Design review of a minibinder against acyl carrier protein from Acidobacteriota

Target sequence: MTEIYPGAEDVDVQTIQAKIKQAISQVTGIKPEAIPDSASYAEDLGLDSLSILEITVSVESQFKFQATDEELAAIRTVEDTVNLVKKRLCVEVA

Starting binder sequence: QSRLERIKNRILNLPGIESEELKDAIDNMKDIVEGYVDEEDMDELKDKLTEIVEDYLEEIEDDGDEDAAEEAEALLFKIARIFLRALQQ

Co-folded model of the target and the binder:
Amino acid sequence: MTEIYPGAEDVDVQTIQAKIKQAISQVTGIKPEAIPDSASYAEDLGLDSLSILEITVSVESQFKFQATDEELAAIRTVEDTVNLVKKRLCVEVA
Amino acid sequence: QSRLERIKNRILNLPGIESEELKDAIDNMKDIVEGYVDEEDMDELKDKLTEIVEDYLEEIEDDGDEDAAEEAEALLFKIARIFLRALQQ
């Protein structure tokens, strides 16, 4: 089955997700296509706290927002990162 | 209060960031990046950050644990990269 997403939310999510996977790839060397959509940074990708910080700083810069300390403390997965970006872009909430 | 100050503080609170000399190097990196103006060459900024790494490595090479020096070098270049990524807003 092809991954066809007729709803508008799918296009925006896929774009955000692809950019986040590229940021992860630039930090870690893991190819974007090898990064599962819901991967845990620590458990699935084996990243330490400094690498996770580097990823979040890269994402903040790319999407031009500044996460709070509470938001950053809650980031554990690729999916968490996508959701944070969605929240800050206000793209799909309303 | 600044974004770079917040990033520095997050780094300083990570495990493995223990020595006052290492903390001073990290603070110097934050200050150099914070003082950067967009009209300057990014290569000069990277050179200044490299100098901080080299100065720290010279400081710890007395009774050099060569493995510790290699680990510190990798750590400090990663930290420099984090501050550089923070400039890209």

All structures and binding outcomes here were predicted by computation, and none was measured.

(1) The first variant replaced two binder residues, R to Y at position 3 and R to E at position 85. R3 had contacted target V57, E60, S61 and Q66, and R85 target E54 and S61. The binder bearing both was predicted to stick better than the starting design and became the baseline. Y3 hydrogen-bonded to target E60 and lay against E60 and Q66, while E85 rested on target V57 and S58. Better packing may have outweighed the lost salt bridges, though neither replacement could be credited alone.

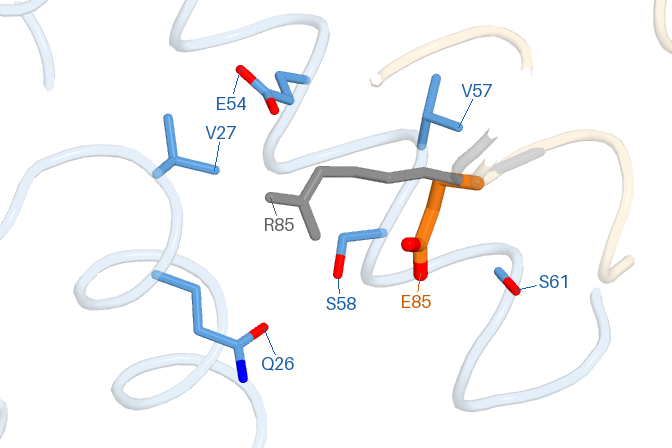
R to E at position 85 near target E54, V57, S58 and S61, with the old side chain gray, the new one orange and target residues blue. Dashes in these pictures mark polar contacts in a single prediction; the text counts only contacts that most of the models share.

(2) This variant combined Y to L at position 3 with L to P at position 14. Y3 had touched target E60 and Q66, and the loop residue L14 target S49, L50 and L53. The predicted outcome was a far looser binder than the baseline. L3 kept only target Q66, and P14 merely grazed target S49. Either loss could have mattered, and proline may also have distorted the loop.

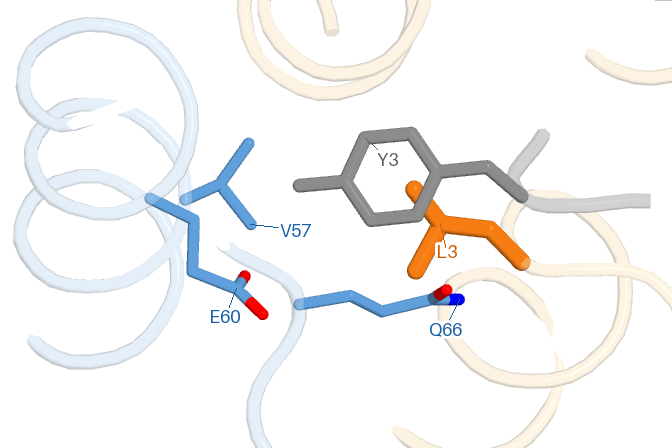
Y to L at position 3, beside target V57, E60 and Q66.

(3) Next came L to R at position 14 and K to R at position 78. L14 had covered target S49, L50 and L53, and K78 had met target L50 and S51. There was reason to expect about the same binding, so the baseline stayed. R14 retained only target S49, while R78 added a salt bridge to target D48, perhaps offsetting the lost hydrophobic contact.

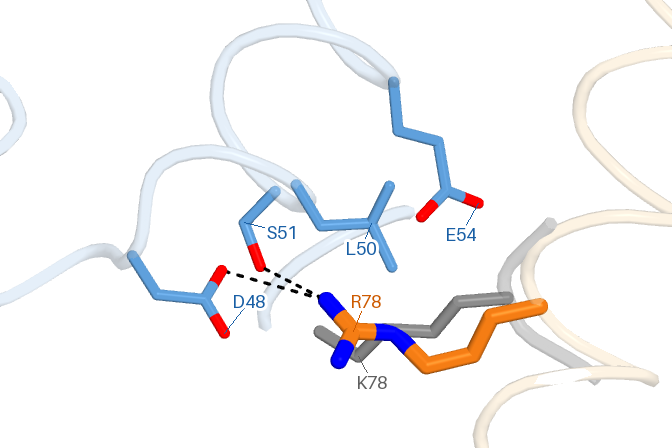
K to R at position 78, near target D48, L50, S51 and E54.

(4) The replacements were R to E at position 6 and R to Q at position 10. R6 had bonded to target A67 and D69, while R10 had reached target L53, T56, E60 and L72. This binder was predicted to stick far worse than the baseline. E6 lay against target D69, and Q10 hydrogen-bonded to it, but both arginine salt bridges were gone. Making the binder more negative beside acidic target residues probably hurt.

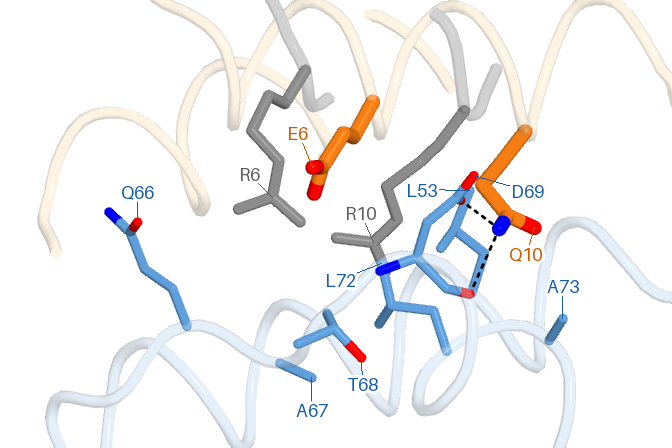
R to E at position 6 and R to Q at position 10, near target L53, A67, D69 and L72.

(5) V to S at position 33 altered a residue in the binder's second helix that had no lasting target contact. The computed outcome was a far looser binder, and the baseline stayed. The variant could not be placed reliably on the target, so contacts offered no explanation. A small polar side chain may have destabilized the binder's own fold.

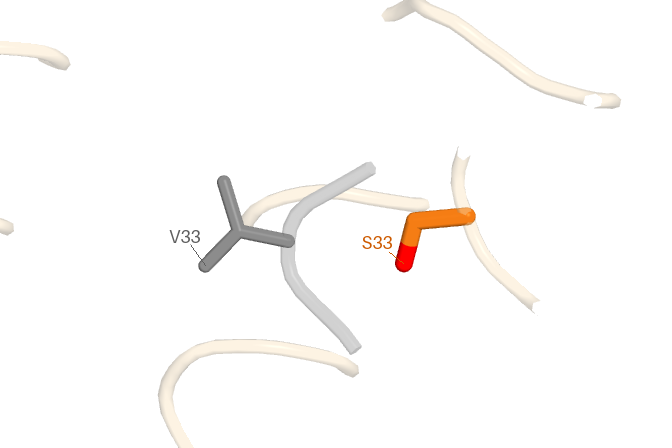
V to S at position 33, overlaid on the baseline pose, with no target residue close enough to draw.

(6) This variant paired I to Q at position 79 with Q to G at position 88. I79 had leaned on target L50, and Q88 had made a backbone hydrogen bond to target K64. Binding was expected to be about the same, and neither replacement was kept. Q79 still reached target L50, while G88 made no steady contact, suggesting that the bond to target K64 contributed little.

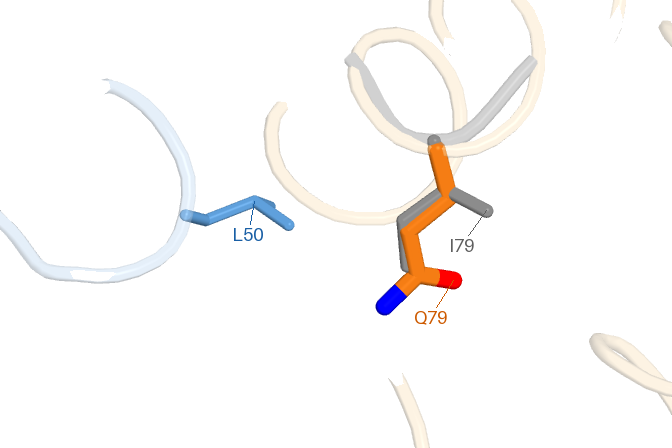
I to Q at position 79, beside target L50.

(7) I to L at position 82 changed a fourth-helix residue seated among target L50, L53, E54 and V57. The binder bearing it was predicted to stick worse than the baseline. L82 lost target L50, and binder K78 lost its hydrogen bond to target S51. Since both side chains are hydrophobic and equal in size, isoleucine's branching probably fitted this patch better.

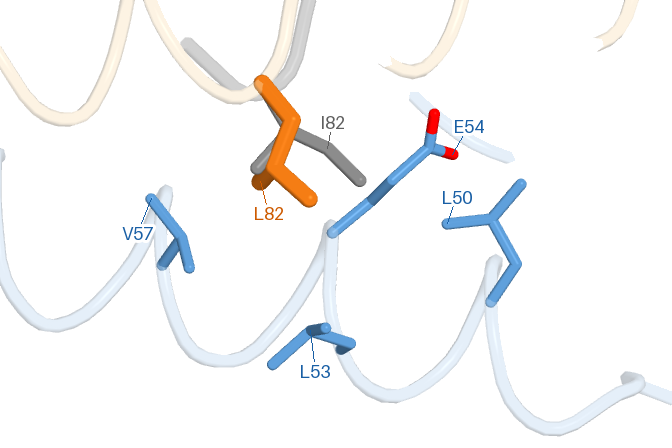
I to L at position 82, among target L50, L53, E54 and V57.

(8) Q to N at position 89 shortened the binder's last side chain. Q89 had hydrogen-bonded to the backbone of target S61 and F65. The predicted outcome was a tighter binder, which became the baseline. N89 kept the bond to target F65 and now rested against S61. The shorter amide may have fitted more snugly, with less flexibility to lose on binding.

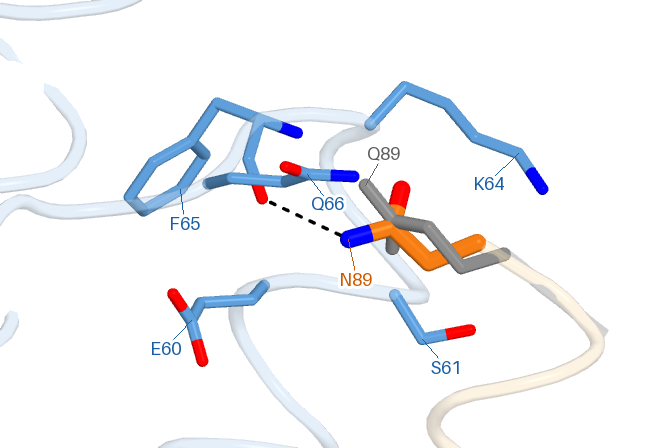
Q to N at position 89, near target S61, K64 and F65.

(9) Next were I to V at position 7 and K to Q at position 78. I7 had touched target V57, while K78 had met target L50 and S51 and formed a salt bridge with E54. There was reason to expect stronger binding, and both entered the baseline. V7 kept its contact, Q78 lay on target L50 and hydrogen-bonded to S51 and E54, and binder L14 gained contact with target L53. The neutral amide or the smaller valine may have improved the fit.

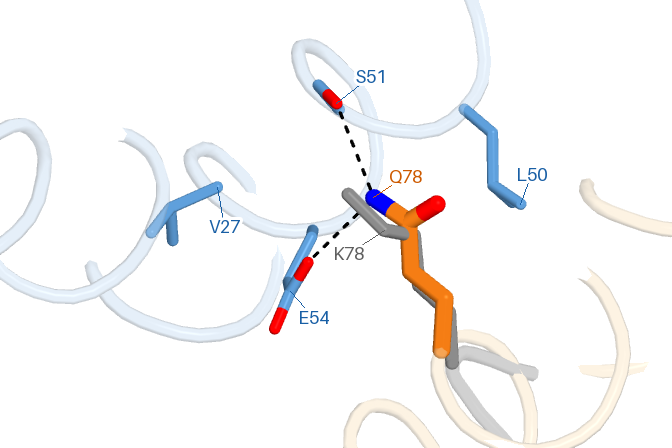
K to Q at position 78, near target L50, S51 and E54.

(10) Y to R at position 3 and E to R at position 85 restored the starting arginines. Y3 had contacted target E60 and Q66, and E85 target V57, S58 and S61. This binder was predicted to stick worse than the baseline. R3 bonded to target V57 and S61, and R85 paired with target E54, but binder L14 and I82 both lost target L53. As in the first variant, packing seemed to outweigh a salt bridge.

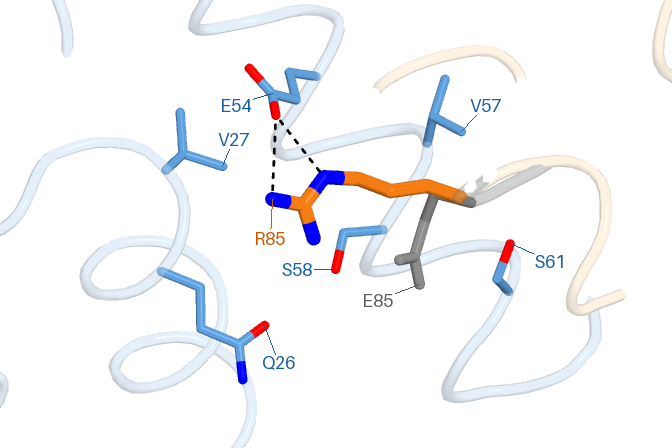
E to R at position 85, near target E54, V57, S58 and S61.

(11) This variant joined R to Y at position 10 with L to R at position 14. R10 had engaged target L53, E60 and L72, and L14 target L50 and L53. The modelled outcome was a looser binder than the baseline. Y10 kept only target L53, while R14 touched target L50 and hydrogen-bonded to S49. Because R14 had been tolerated in variant 3, losing R10 was the likelier cause, though it was not isolated.

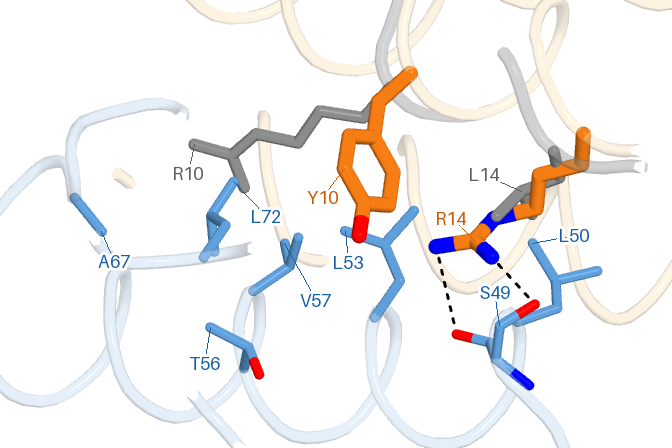
R to Y at position 10 and L to R at position 14, near target S49, L50, L53 and L72.

(12) R to M at position 6 replaced a residue that in this baseline hydrogen-bonded to target Q66. Binding was expected to be neither stronger nor weaker, so the baseline stayed. M6 only brushed target Q66 and A67. Positive charge here appeared dispensable, which suggested that variant 4 had suffered from the added acid or the loss of binder R10.

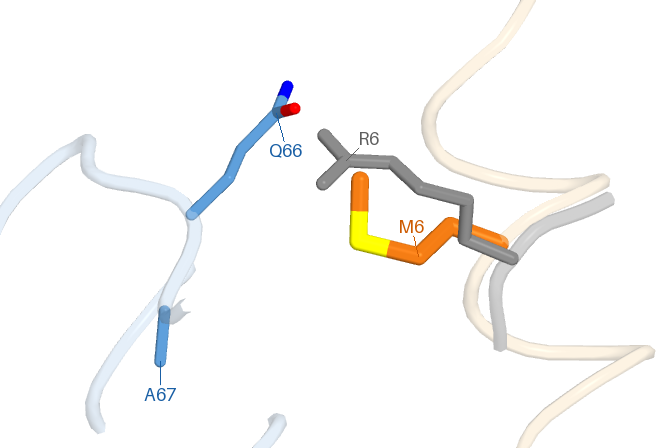
R to M at position 6, beside target Q66 and A67.

(13) The replacements were Y to E at position 3 and E to G at position 85. Y3 had lain against target E60 and Q66, and E85 against target V57, S58 and S61. The binder bearing both was predicted to stick far worse than the baseline. E3 scarcely reached target Q66, and G85 kept only the backbone bond to target S61. Lost packing, repulsion from target E60 and glycine's tendency to loosen helices were all plausible causes.

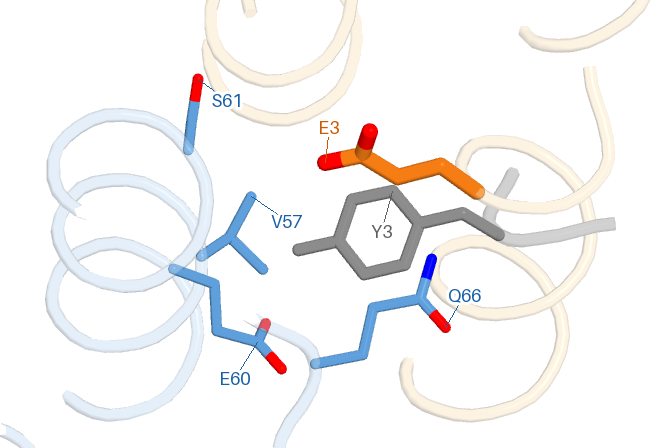
Y to E at position 3, near target V57, E60, S61 and Q66.

(14) R to N at position 6 put a short amide in place of the arginine bonded to target Q66. The predicted outcome was a binder on par with the baseline, which was retained. N6 touched target Q66 without the hydrogen bond, again suggesting that a neutral residue sufficed here.

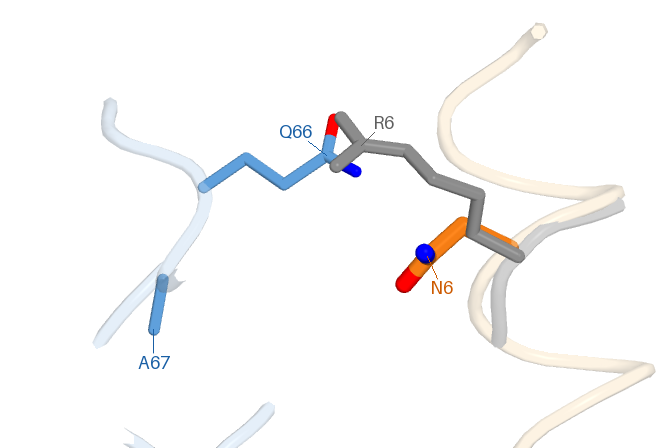
R to N at position 6, beside target Q66 and A67.

(15) E to L at position 85 exchanged the acid resting on target V57, S58 and S61 for a hydrophobic residue. There was reason to expect similar binding, and E85 was kept. L85 lay on target S58 and preserved the backbone bond to S61, so negative charge was apparently unnecessary at this position.

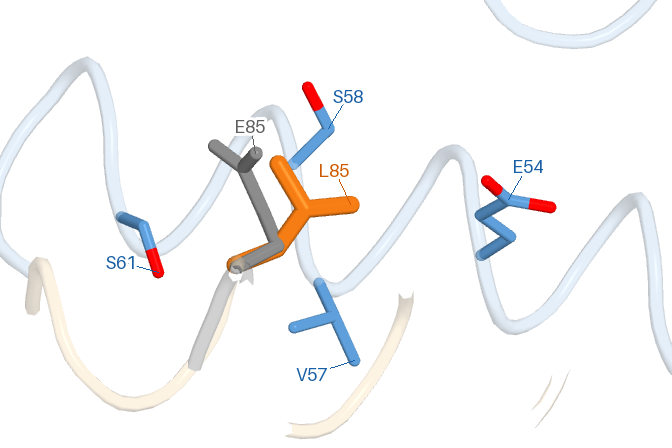
E to L at position 85, near target E54, V57, S58 and S61.

(16) Q to L at position 88 changed the residue whose backbone hydrogen-bonded to target K64. The binder bearing it was predicted to stick about as well as the baseline and was not adopted. L88 made the same bond, probably because it did not depend on the side chain.

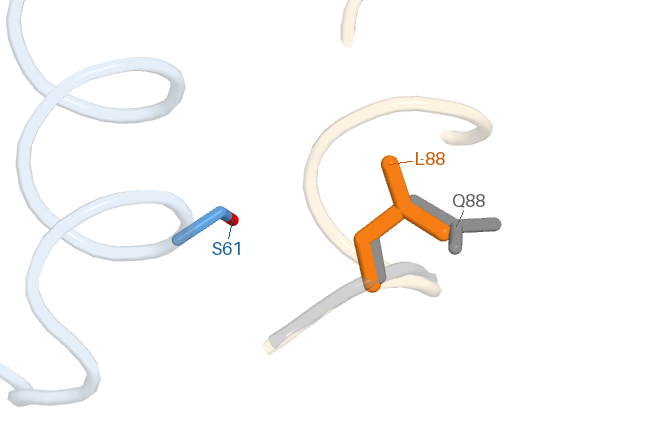
Q to L at position 88, beside target S61.

The best design overall was variant 9, with a confidently modelled interface and far better predicted binding than the start. It carried R to Y at position 3, I to V at position 7, K to Q at position 78, R to E at position 85 and Q to N at position 89.

Final binder sequence: QSYLERVKNRILNLPGIESEELKDAIDNMKDIVEGYVDEEDMDELKDKLTEIVEDYLEEIEDDGDEDAAEEAEALLFQIARIFLEALQN

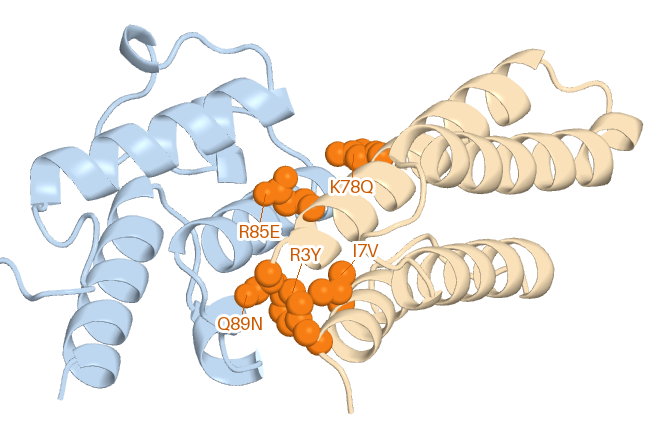
The final complex, with the target pale blue, the binder pale orange and side chains that differ from the start as orange spheres.

The predictions favored a binder whose first and fourth helices covered the target's hydrophobic L50, L53 and V57. Binder I82 was central and preferred over leucine, with V7, I11, L14, L75 and I79 around it. At the edges, the favored design placed tyrosine at position 3 against target E60 and Q66, and arginine at position 10 across target L53, E60 and L72. It also had Q78 and R81 bonding to target E54, and a short amide at position 89 reaching the backbone of target F65. Position 85 accepted glutamate or leucine against target S58, while positions 6, 79 and 88 tolerated the neutral replacements tried.

The predictions disfavored serine at position 33, even away from the interface. They also disfavored the pairs that removed binder Y3 or R10, which made their accompanying glutamate at 6, proline at 14, and glycine or arginine at 85 suspect, though none of these was tested alone.